# Nanobody mutations against a DUF4325 domain-containing protein

The target was a DUF4325 domain-containing protein from the Patescibacteria group.

Target sequence, possibly a single domain of the protein: MTIQISKYGSLLVSRPAGHDAYLSAKAYLLNDSLDKIELDFSGVEVMTPSWLDEFLTPLKKEYGNKVELKFIENPTVQASLATISASEGK

Starting nanobody, numbered sequentially along the chain: QVQLQESGGGLVQAGGSLRLSCTTSGFTIKYAILSWFRQAPGEEREFVGRINTGLGSTRYADSVKGRFTISRDNAKNTFYLQMNSLKTEDTAVYYCAALDLTRLQKYWGQGTQVTVSS

Folding the sequences together gives this model.
Amino acid sequence: MTIQISKYGSLLVSRPAGHDAYLSAKAYLLNDSLDKIELDFSGVEVMTPSWLDEFLTPLKKEYGNKVELKFIENPTVQASLATISASEGK
Amino acid sequence: QVQLQESGGGLVQAGGSLRLSCTTSGFTIKYAILSWFRQAPGEEREFVGRINTGLGSTRYADSVKGRFTISRDNAKNTFYLQMNSLKTEDTAVYYCAALDLTRLQKYWGQGTQVTVSS
Repeated sequence: MTIQISKYGSLLVSRPAGHDAYLSAKAYLLNDSLDKIELDFSGVEVMTPSWLDEFLTPLKKEYGNKVELKFIENPTVQASLATISASEGK
Repeated sequence: QVQLQESGGGLVQAGGSLRLSCTTSGFTIKYAILSWFRQAPGEEREFVGRINTGLGSTRYADSVKGRFTISRDNAKNTFYLQMNSLKTEDTAVYYCAALDLTRLQKYWGQGTQVTVSS
């Protein structure tokens, strides 16, 4: 299935908003029988690591390698991904 | 199957230069965090530097700033560590690593030995 991230807004900046988006996706879109979850980042204008951590981190924990991201060219999306993935020392 | 393979390690005199290569297969480095780490005997693995290929931004450990440079060639799925002004304390096994941002998967190379003699 594909989740259009910009349906949660084009300015995705706060931790509470990211948490609410995750709960909405979990309630209405996600189930245990999914083979693949594609996250489409087209239409996102601004994203912060706080928003992304509240949405992506629990999703990746639950679905693992089933999660794929596309259209991540936006600089704030790439910077946010790099930040929440920062375990570079270990 | 993803694979990372380092090459270009060896013995070099202090003050010399060496270029390491990391050839990748099984994913594209276009949207990735590409990193170098090193490990000296009896030490924990230490961050050396990284490049975000989508943004072009780099970051280096303080111990190597101004001496080491990371670059990549997306068409060859290969990234590099240029090491200049080498010191004996740079002696270590150097590992490349890649985080594929589209799958959020991290991969490691097998390591290549760099030995800096006085």

All complexes were modelled, so structures and binding outcomes alike were predictions rather than measurements.

## Step 1: L101F and T102P

In the binder's CDR3, L101 only grazed target L69, I72 and L81, while T102 formed a backbone-to-backbone hydrogen bond with target L69. The predictions marked the double mutant as probably a better binder, and it became the current lead.

F101 packed against target helix residues L81 and A82, and P102 kept the hydrogen bond while adding contact with target I72. Binder R103 lost its salt bridge to target E68. Fuller nonpolar packing probably outweighed that loss, though this step did not separate the mutations.

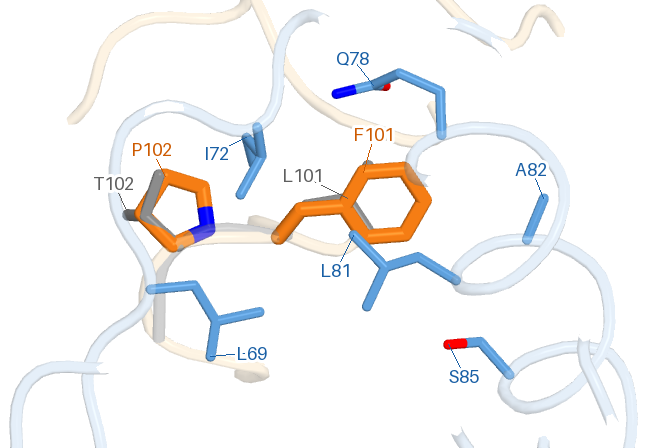
L101F and T102P near target L69, I72, L81 and A82, with old side chains in gray, new ones in orange and target residues in blue. These views use one predicted model apiece and draw its polar contacts as dashes; only those that persist from model to model count as bonds in the text.

## Step 2: K106R

K106, in the binder's CDR3, had no lasting contact with the target. The predicted effect of K106R on binding was neutral, and lysine stayed.

Arginine found no steady partner either. Exchanging one positive side chain for another presumably mattered little where neither engaged the target.

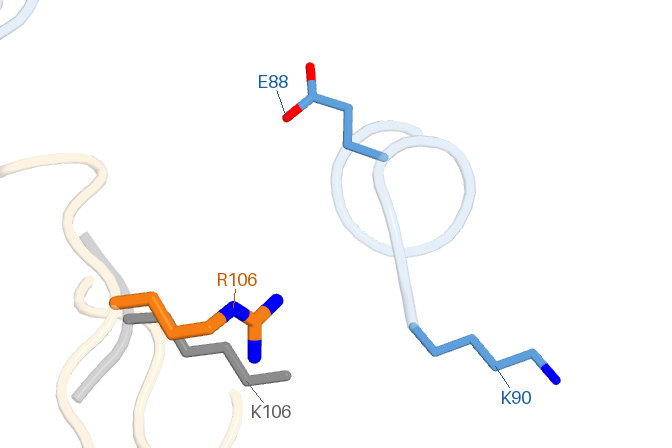
K106R with target E88 and K90.

## Step 3: L99Y and Q105E

Both positions lay in the binder's CDR3, where L99 brushed target S85 and Q105 now only brushed target N65. The pair was predicted to outperform the current lead, and both mutations were carried forward.

Y99 settled against target S85, while E105 made light contact with target K60 and N65. The larger ring may have reached the helix more fully, and glutamate may have suited the nearby positive lysine, but neither mutation was tested alone.

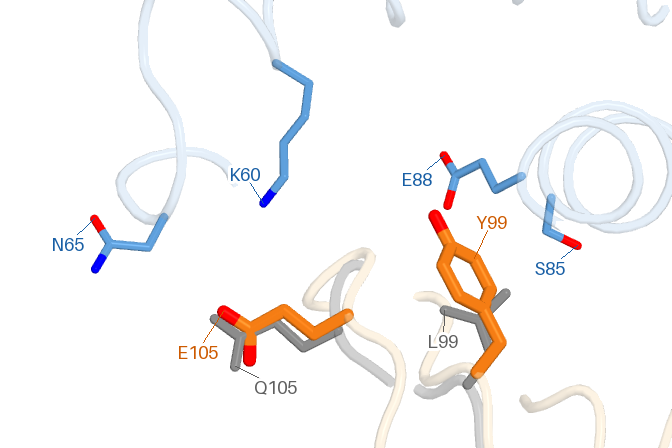
L99Y and Q105E with target K60, N65, S85 and E88.

## Step 4: L55G

L55, in the binder's CDR2, rested on target helix residues P75, Q78 and A79. Our model estimated that L55G diminished binding, so leucine was retained.

Glycine made no stable contact. Elsewhere, binder Y31 gained a hydrogen bond to target E73 but stopped packing against Q78, binder T53 hydrogen-bonded to target Q78, and binder F101 reached target I72. These gains apparently could not replace leucine's nonpolar cover of the helix, and glycine may also have loosened the loop.

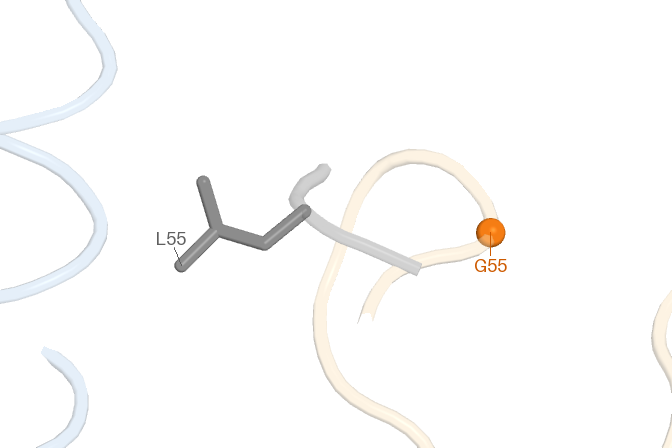
L55G, with the old binder superimposed on the new pose and no target residue near enough to draw.

## Step 5: Y99N

The binder's CDR3 residue Y99 lay against target S85. In the predictions, Y99N was probably a neutral change, and the current lead kept tyrosine.

Asparagine also packed against target S85, and binder E105 gained a salt bridge to target K60. Either the aromatic ring was dispensable in this design or the new charge pair offset its loss.

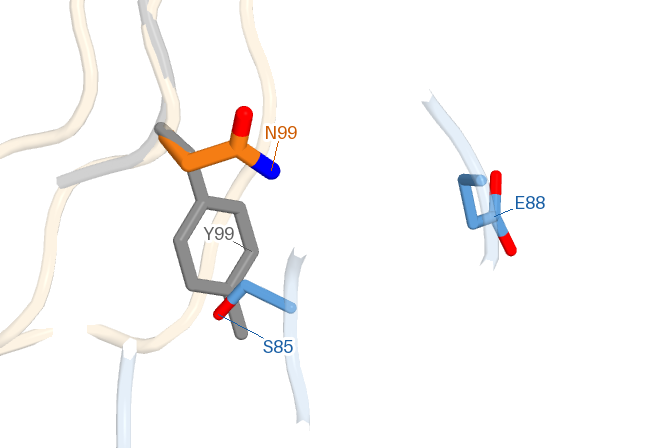
Y99N beside target S85 and E88.

## Step 6: L104F

L104, in the binder's CDR3, nestled among target L56, K60 and L69. The predicted effect of L104F on binding was strongly negative, and the mutation was dropped.

The mutant could not be placed reliably on the target, so its contacts were uncertain. One plausible reading was that a site suited to branched leucine had no room for a larger, rigid ring.

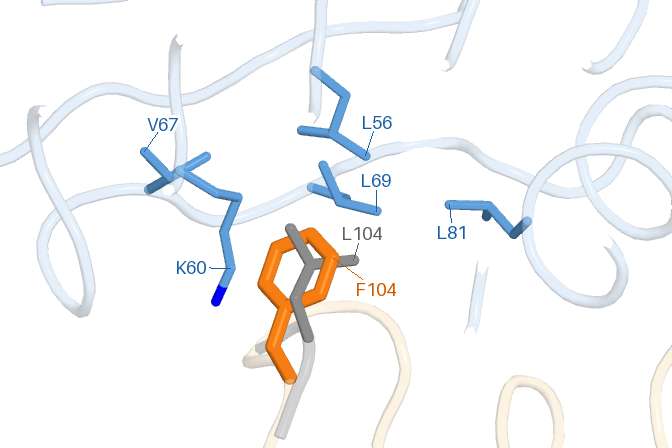
L104F with target L56, K60, V67, L69 and L81.

## Step 7: I33V

I33, in the binder's CDR1, packed against target A82. The valine variant was predicted to outperform the current lead and took its place.

V33 held the same contact with one carbon fewer. Binder N52 gained a hydrogen bond to the backbone of target Q78, and binder F101 extended its packing to target I72 and Q78. The smaller side chain may have let neighbouring residues sit closer to the helix.

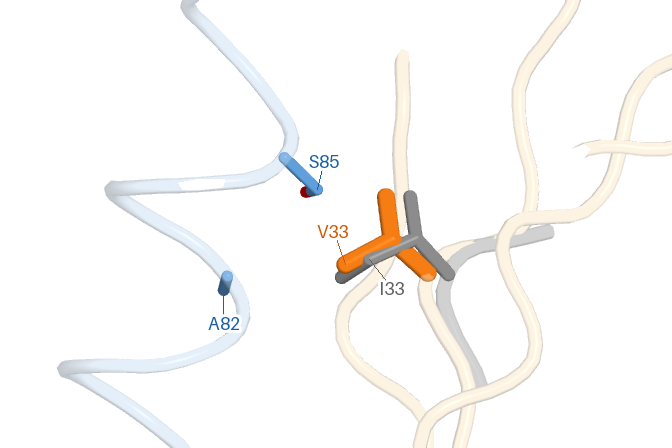
I33V beside target A82 and S85.

## Step 8: N52V

N52, in the binder's CDR2, donated a hydrogen bond to the backbone of target Q78. Our model estimated that N52V boosted binding, and the mutation joined the current lead.

Valine gave up that bond and packed against target A82, while binder Y31 lost its packing on target Q78. A compact nonpolar group probably suited the alanine's methyl better than an amide, which must shed water to be buried.

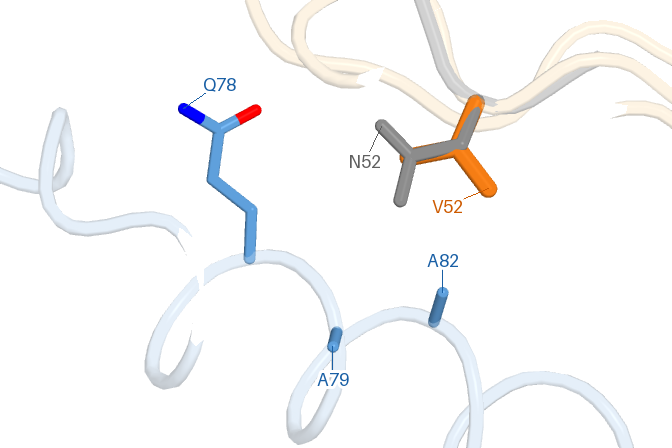
N52V with target Q78, A79 and A82.

## Step 9: Y31R and V33I

In the binder's CDR1, Y31 lay across target I72 and E73 and hydrogen-bonded to E73, while V33 touched target A82. The predictions marked the double mutant as probably a worse binder, and it was set aside.

R31 kept contact with target I72 and formed a salt bridge to E73, and I33 still met target A82. Losing the ring and restoring the bulkier isoleucine could each have contributed, the latter in keeping with step 7.

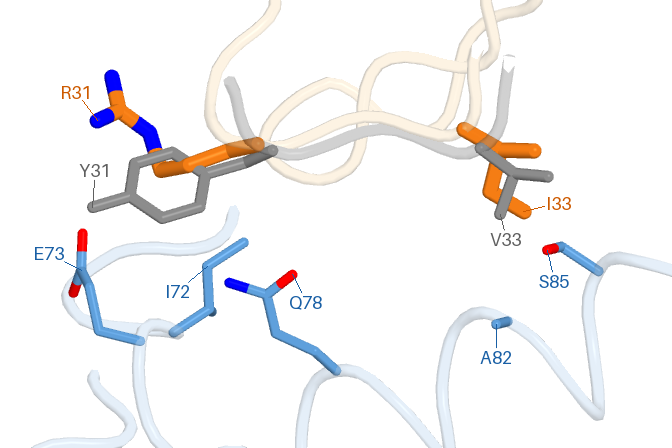
Y31R and V33I with target I72, E73, Q78 and A82.

## Step 10: Y99L and F101L

These mutations restored two starting residues in the binder's CDR3, where Y99 contacted target S85 and F101 spanned target I72, Q78, L81 and A82. Their computed effect on binding was strongly negative, and neither was kept.

L99 only skimmed target S85, as L101 did target L69, I72 and L81. Binder V52 lost target A82, and binder R103 lost its backbone hydrogen bond to target K60. Binder F47 and R59 picked up target E88, the latter with a salt bridge, but this apparently could not offset the looser packing along the helix.

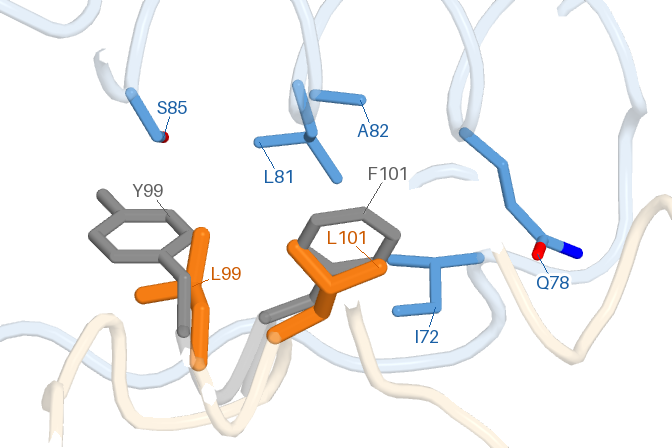
Y99L and F101L with target I72, Q78, L81, A82 and S85.

## Step 11: L55M and P102L

Binder L55, in CDR2, covered target P75, Q78 and A79. Binder P102, in CDR3, touched target I72 and bonded to the backbone of target L69. The pair was predicted to underperform the current lead and was discarded.

M55 reached target Q78 and A79 but not P75. L102 preserved proline's contacts, and binder K106 gained a hydrogen bond to the backbone of target K90. Flexible methionine may have covered the helix less well, though a cost from L102 could not be excluded.

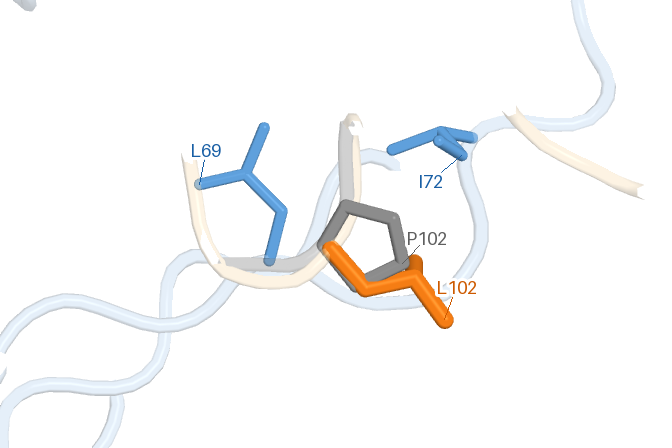
P102L beside target L69 and I72.

## Step 12: F101L

The ring of binder F101, in CDR3, bridged target loop residue I72 and helix residues Q78, L81 and A82. Our model estimated that F101L alone greatly diminished binding, so phenylalanine stayed.

Leucine retained only target I72 and L81. The hydrogen bonds from binder Y31 to target E73 and from binder R103 to target K60 also disappeared. The broad ring probably both filled this surface and steadied neighbouring contacts, and its loss could account for much of step 10.

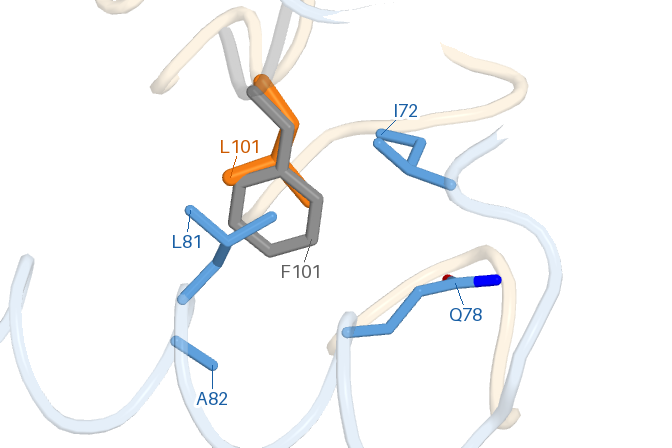
F101L with target I72, Q78, L81 and A82.

## Step 13: G54T

G54, in the binder's CDR2, made only glancing contact with target Q78. By prediction, G54T probably gave a worse binder, and it was not adopted.

Threonine packed against target Q78, so the contacts did not explain the decline. The loop may have needed a backbone shape that glycine adopts more easily.

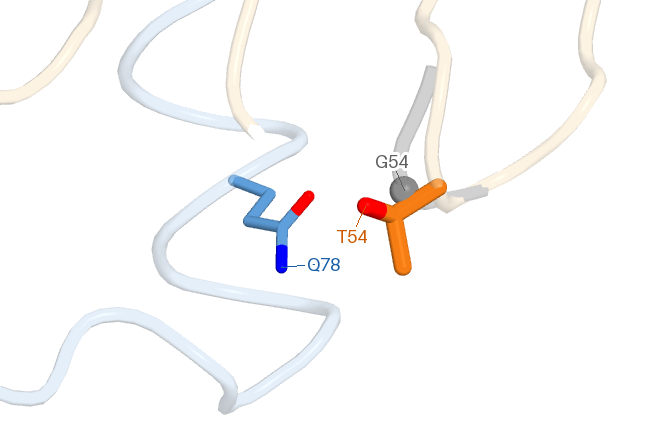
G54T beside target Q78.

## Step 14: V52N and P102T

Binder V52, in CDR2, sat against target A82, while binder P102, in CDR3, met target I72 and the backbone of L69. The predicted effect of reverting both was strongly negative, and the current lead was unchanged.

N52 merely grazed target Q78, A79 and A82. T102 kept the backbone bond but lost target I72, and binder E105 gained a salt bridge to target K60. Both positions thus lost packing, and a change larger than that of step 8 suggested that position 102 contributed too.

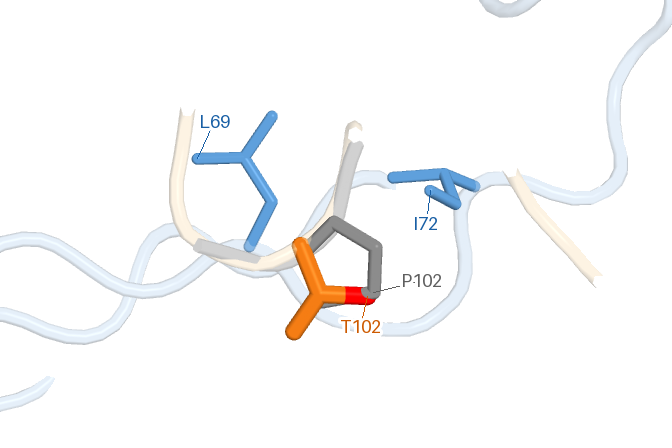
P102T beside target L69 and I72.

## Step 15: Y31R

Binder Y31, in CDR1, packed along target I72 and E73 and hydrogen-bonded to the latter. On its own, Y31R was predicted to underperform the current lead, and tyrosine was retained.

Arginine touched only target I72, without the salt bridge of step 9. Since the design fared worse in both steps, tyrosine's combination of a flat ring and a hydroxyl probably suited this loop better than a flexible positive side chain.

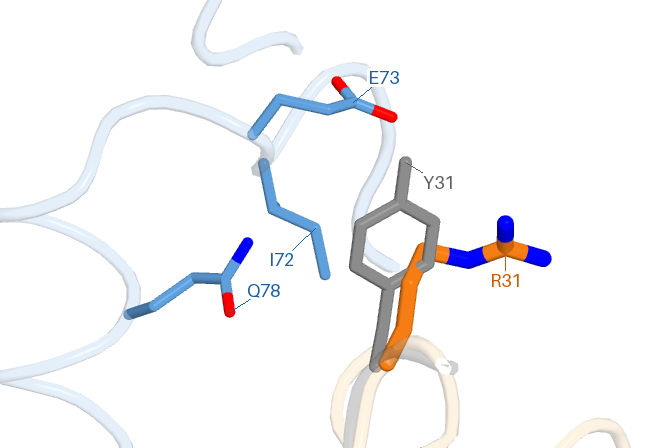
Y31R with target I72, E73 and Q78.

## Step 16: Y99Q

Y99, in the binder's CDR3, rested on target S85. Our model estimated that Y99Q diminished binding, and the mutation was left out.

Glutamine still packed against target S85, and binder Y31 regained target Q78, so the contacts offered no clear cause. Asparagine had been tolerated in an earlier lead, which argued against a simple need for an aromatic ring.

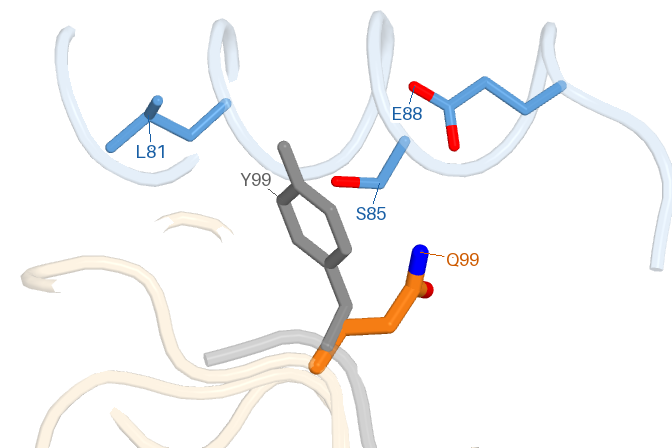
Y99Q with target L81, S85 and E88.

## Step 17: F101L and R103H

In the binder's CDR3, F101 covered target I72, Q78, L81 and A82, and the backbone of R103 hydrogen-bonded to target K60. The predictions marked the double mutant as probably a much worse binder, and it was rejected.

L101 held only target L81, while H103 lost the hydrogen bond and leaned on target E68. F101L alone had already caused a large predicted loss, so the histidine's own effect remained unclear.

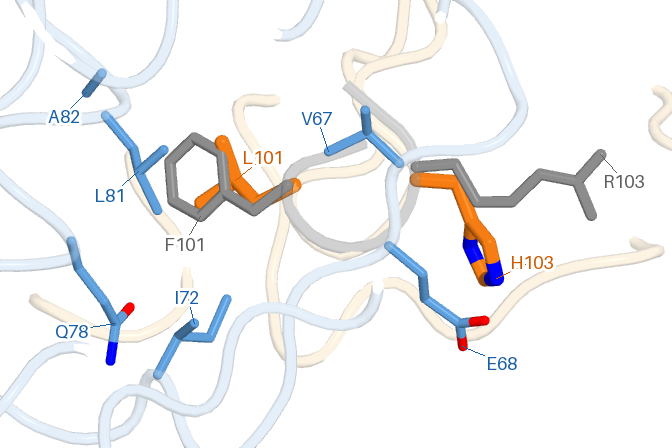
F101L and R103H with target E68, I72, Q78, L81 and A82.

## Step 18: P102I

Binder P102, in CDR3, paired its backbone with target L69 and packed against target I72. The computed effect of P102I on binding was neutral, and proline stayed.

Isoleucine reproduced these contacts, and binder K106 gained a hydrogen bond to the backbone of target K90. Nonpolar contact with target I72 therefore seemed more relevant than proline's rigidity.

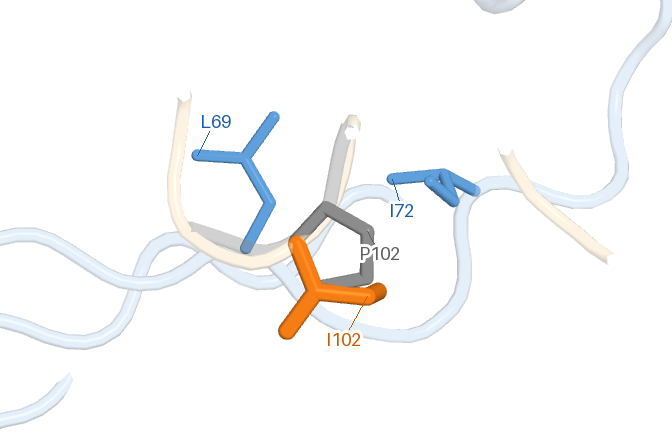
P102I beside target L69 and I72.

## The final design and what the target favored

The best design was the lead from step 8, carrying I33V, N52V, L99Y, L101F, T102P and Q105E. It was predicted to bind far better than the starting nanobody, and its interface was modelled with confidence.

Final sequence: QVQLQESGGGLVQAGGSLRLSCTTSGFTIKYAVLSWFRQAPGEEREFVGRIVTGLGSTRYADSVKGRFTISRDNAKNTFYLQMNSLKTEDTAVYYCAAYDFPRLEKYWGQGTQVTVSS

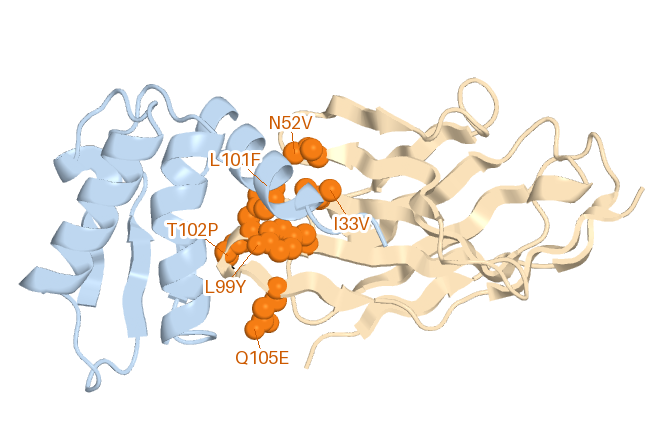
The whole final complex, with the target in pale blue, the binder in pale orange and side chains that differ from the start as orange spheres.

The predictions favored closely fitted nonpolar packing along the target helix from P75 to A82. On the binder, that meant aromatic phenylalanine at 101, leucine at 55, and compact valines at 33 and 52 against target A82. Binder Y99 extended the interface to target S85, where asparagine was tolerated in an earlier lead but glutamine fell short in the last.

Along the target's L69 strand and the following loop, the predictions favored binder L104 among target L56, K60 and L69, proline or isoleucine at binder position 102, and binder Y31 against target I72 and E73. Backbone hydrogen bonds from binder positions 102 and 103 to target L69 and K60 completed the interface.

The clearest binder mutations to avoid were F101L and L104F, followed by L55G, G54T, Y31R and Y99Q. In these models, new salt bridges or hydrogen bonds did not rescue designs that had lost packing on the target helix.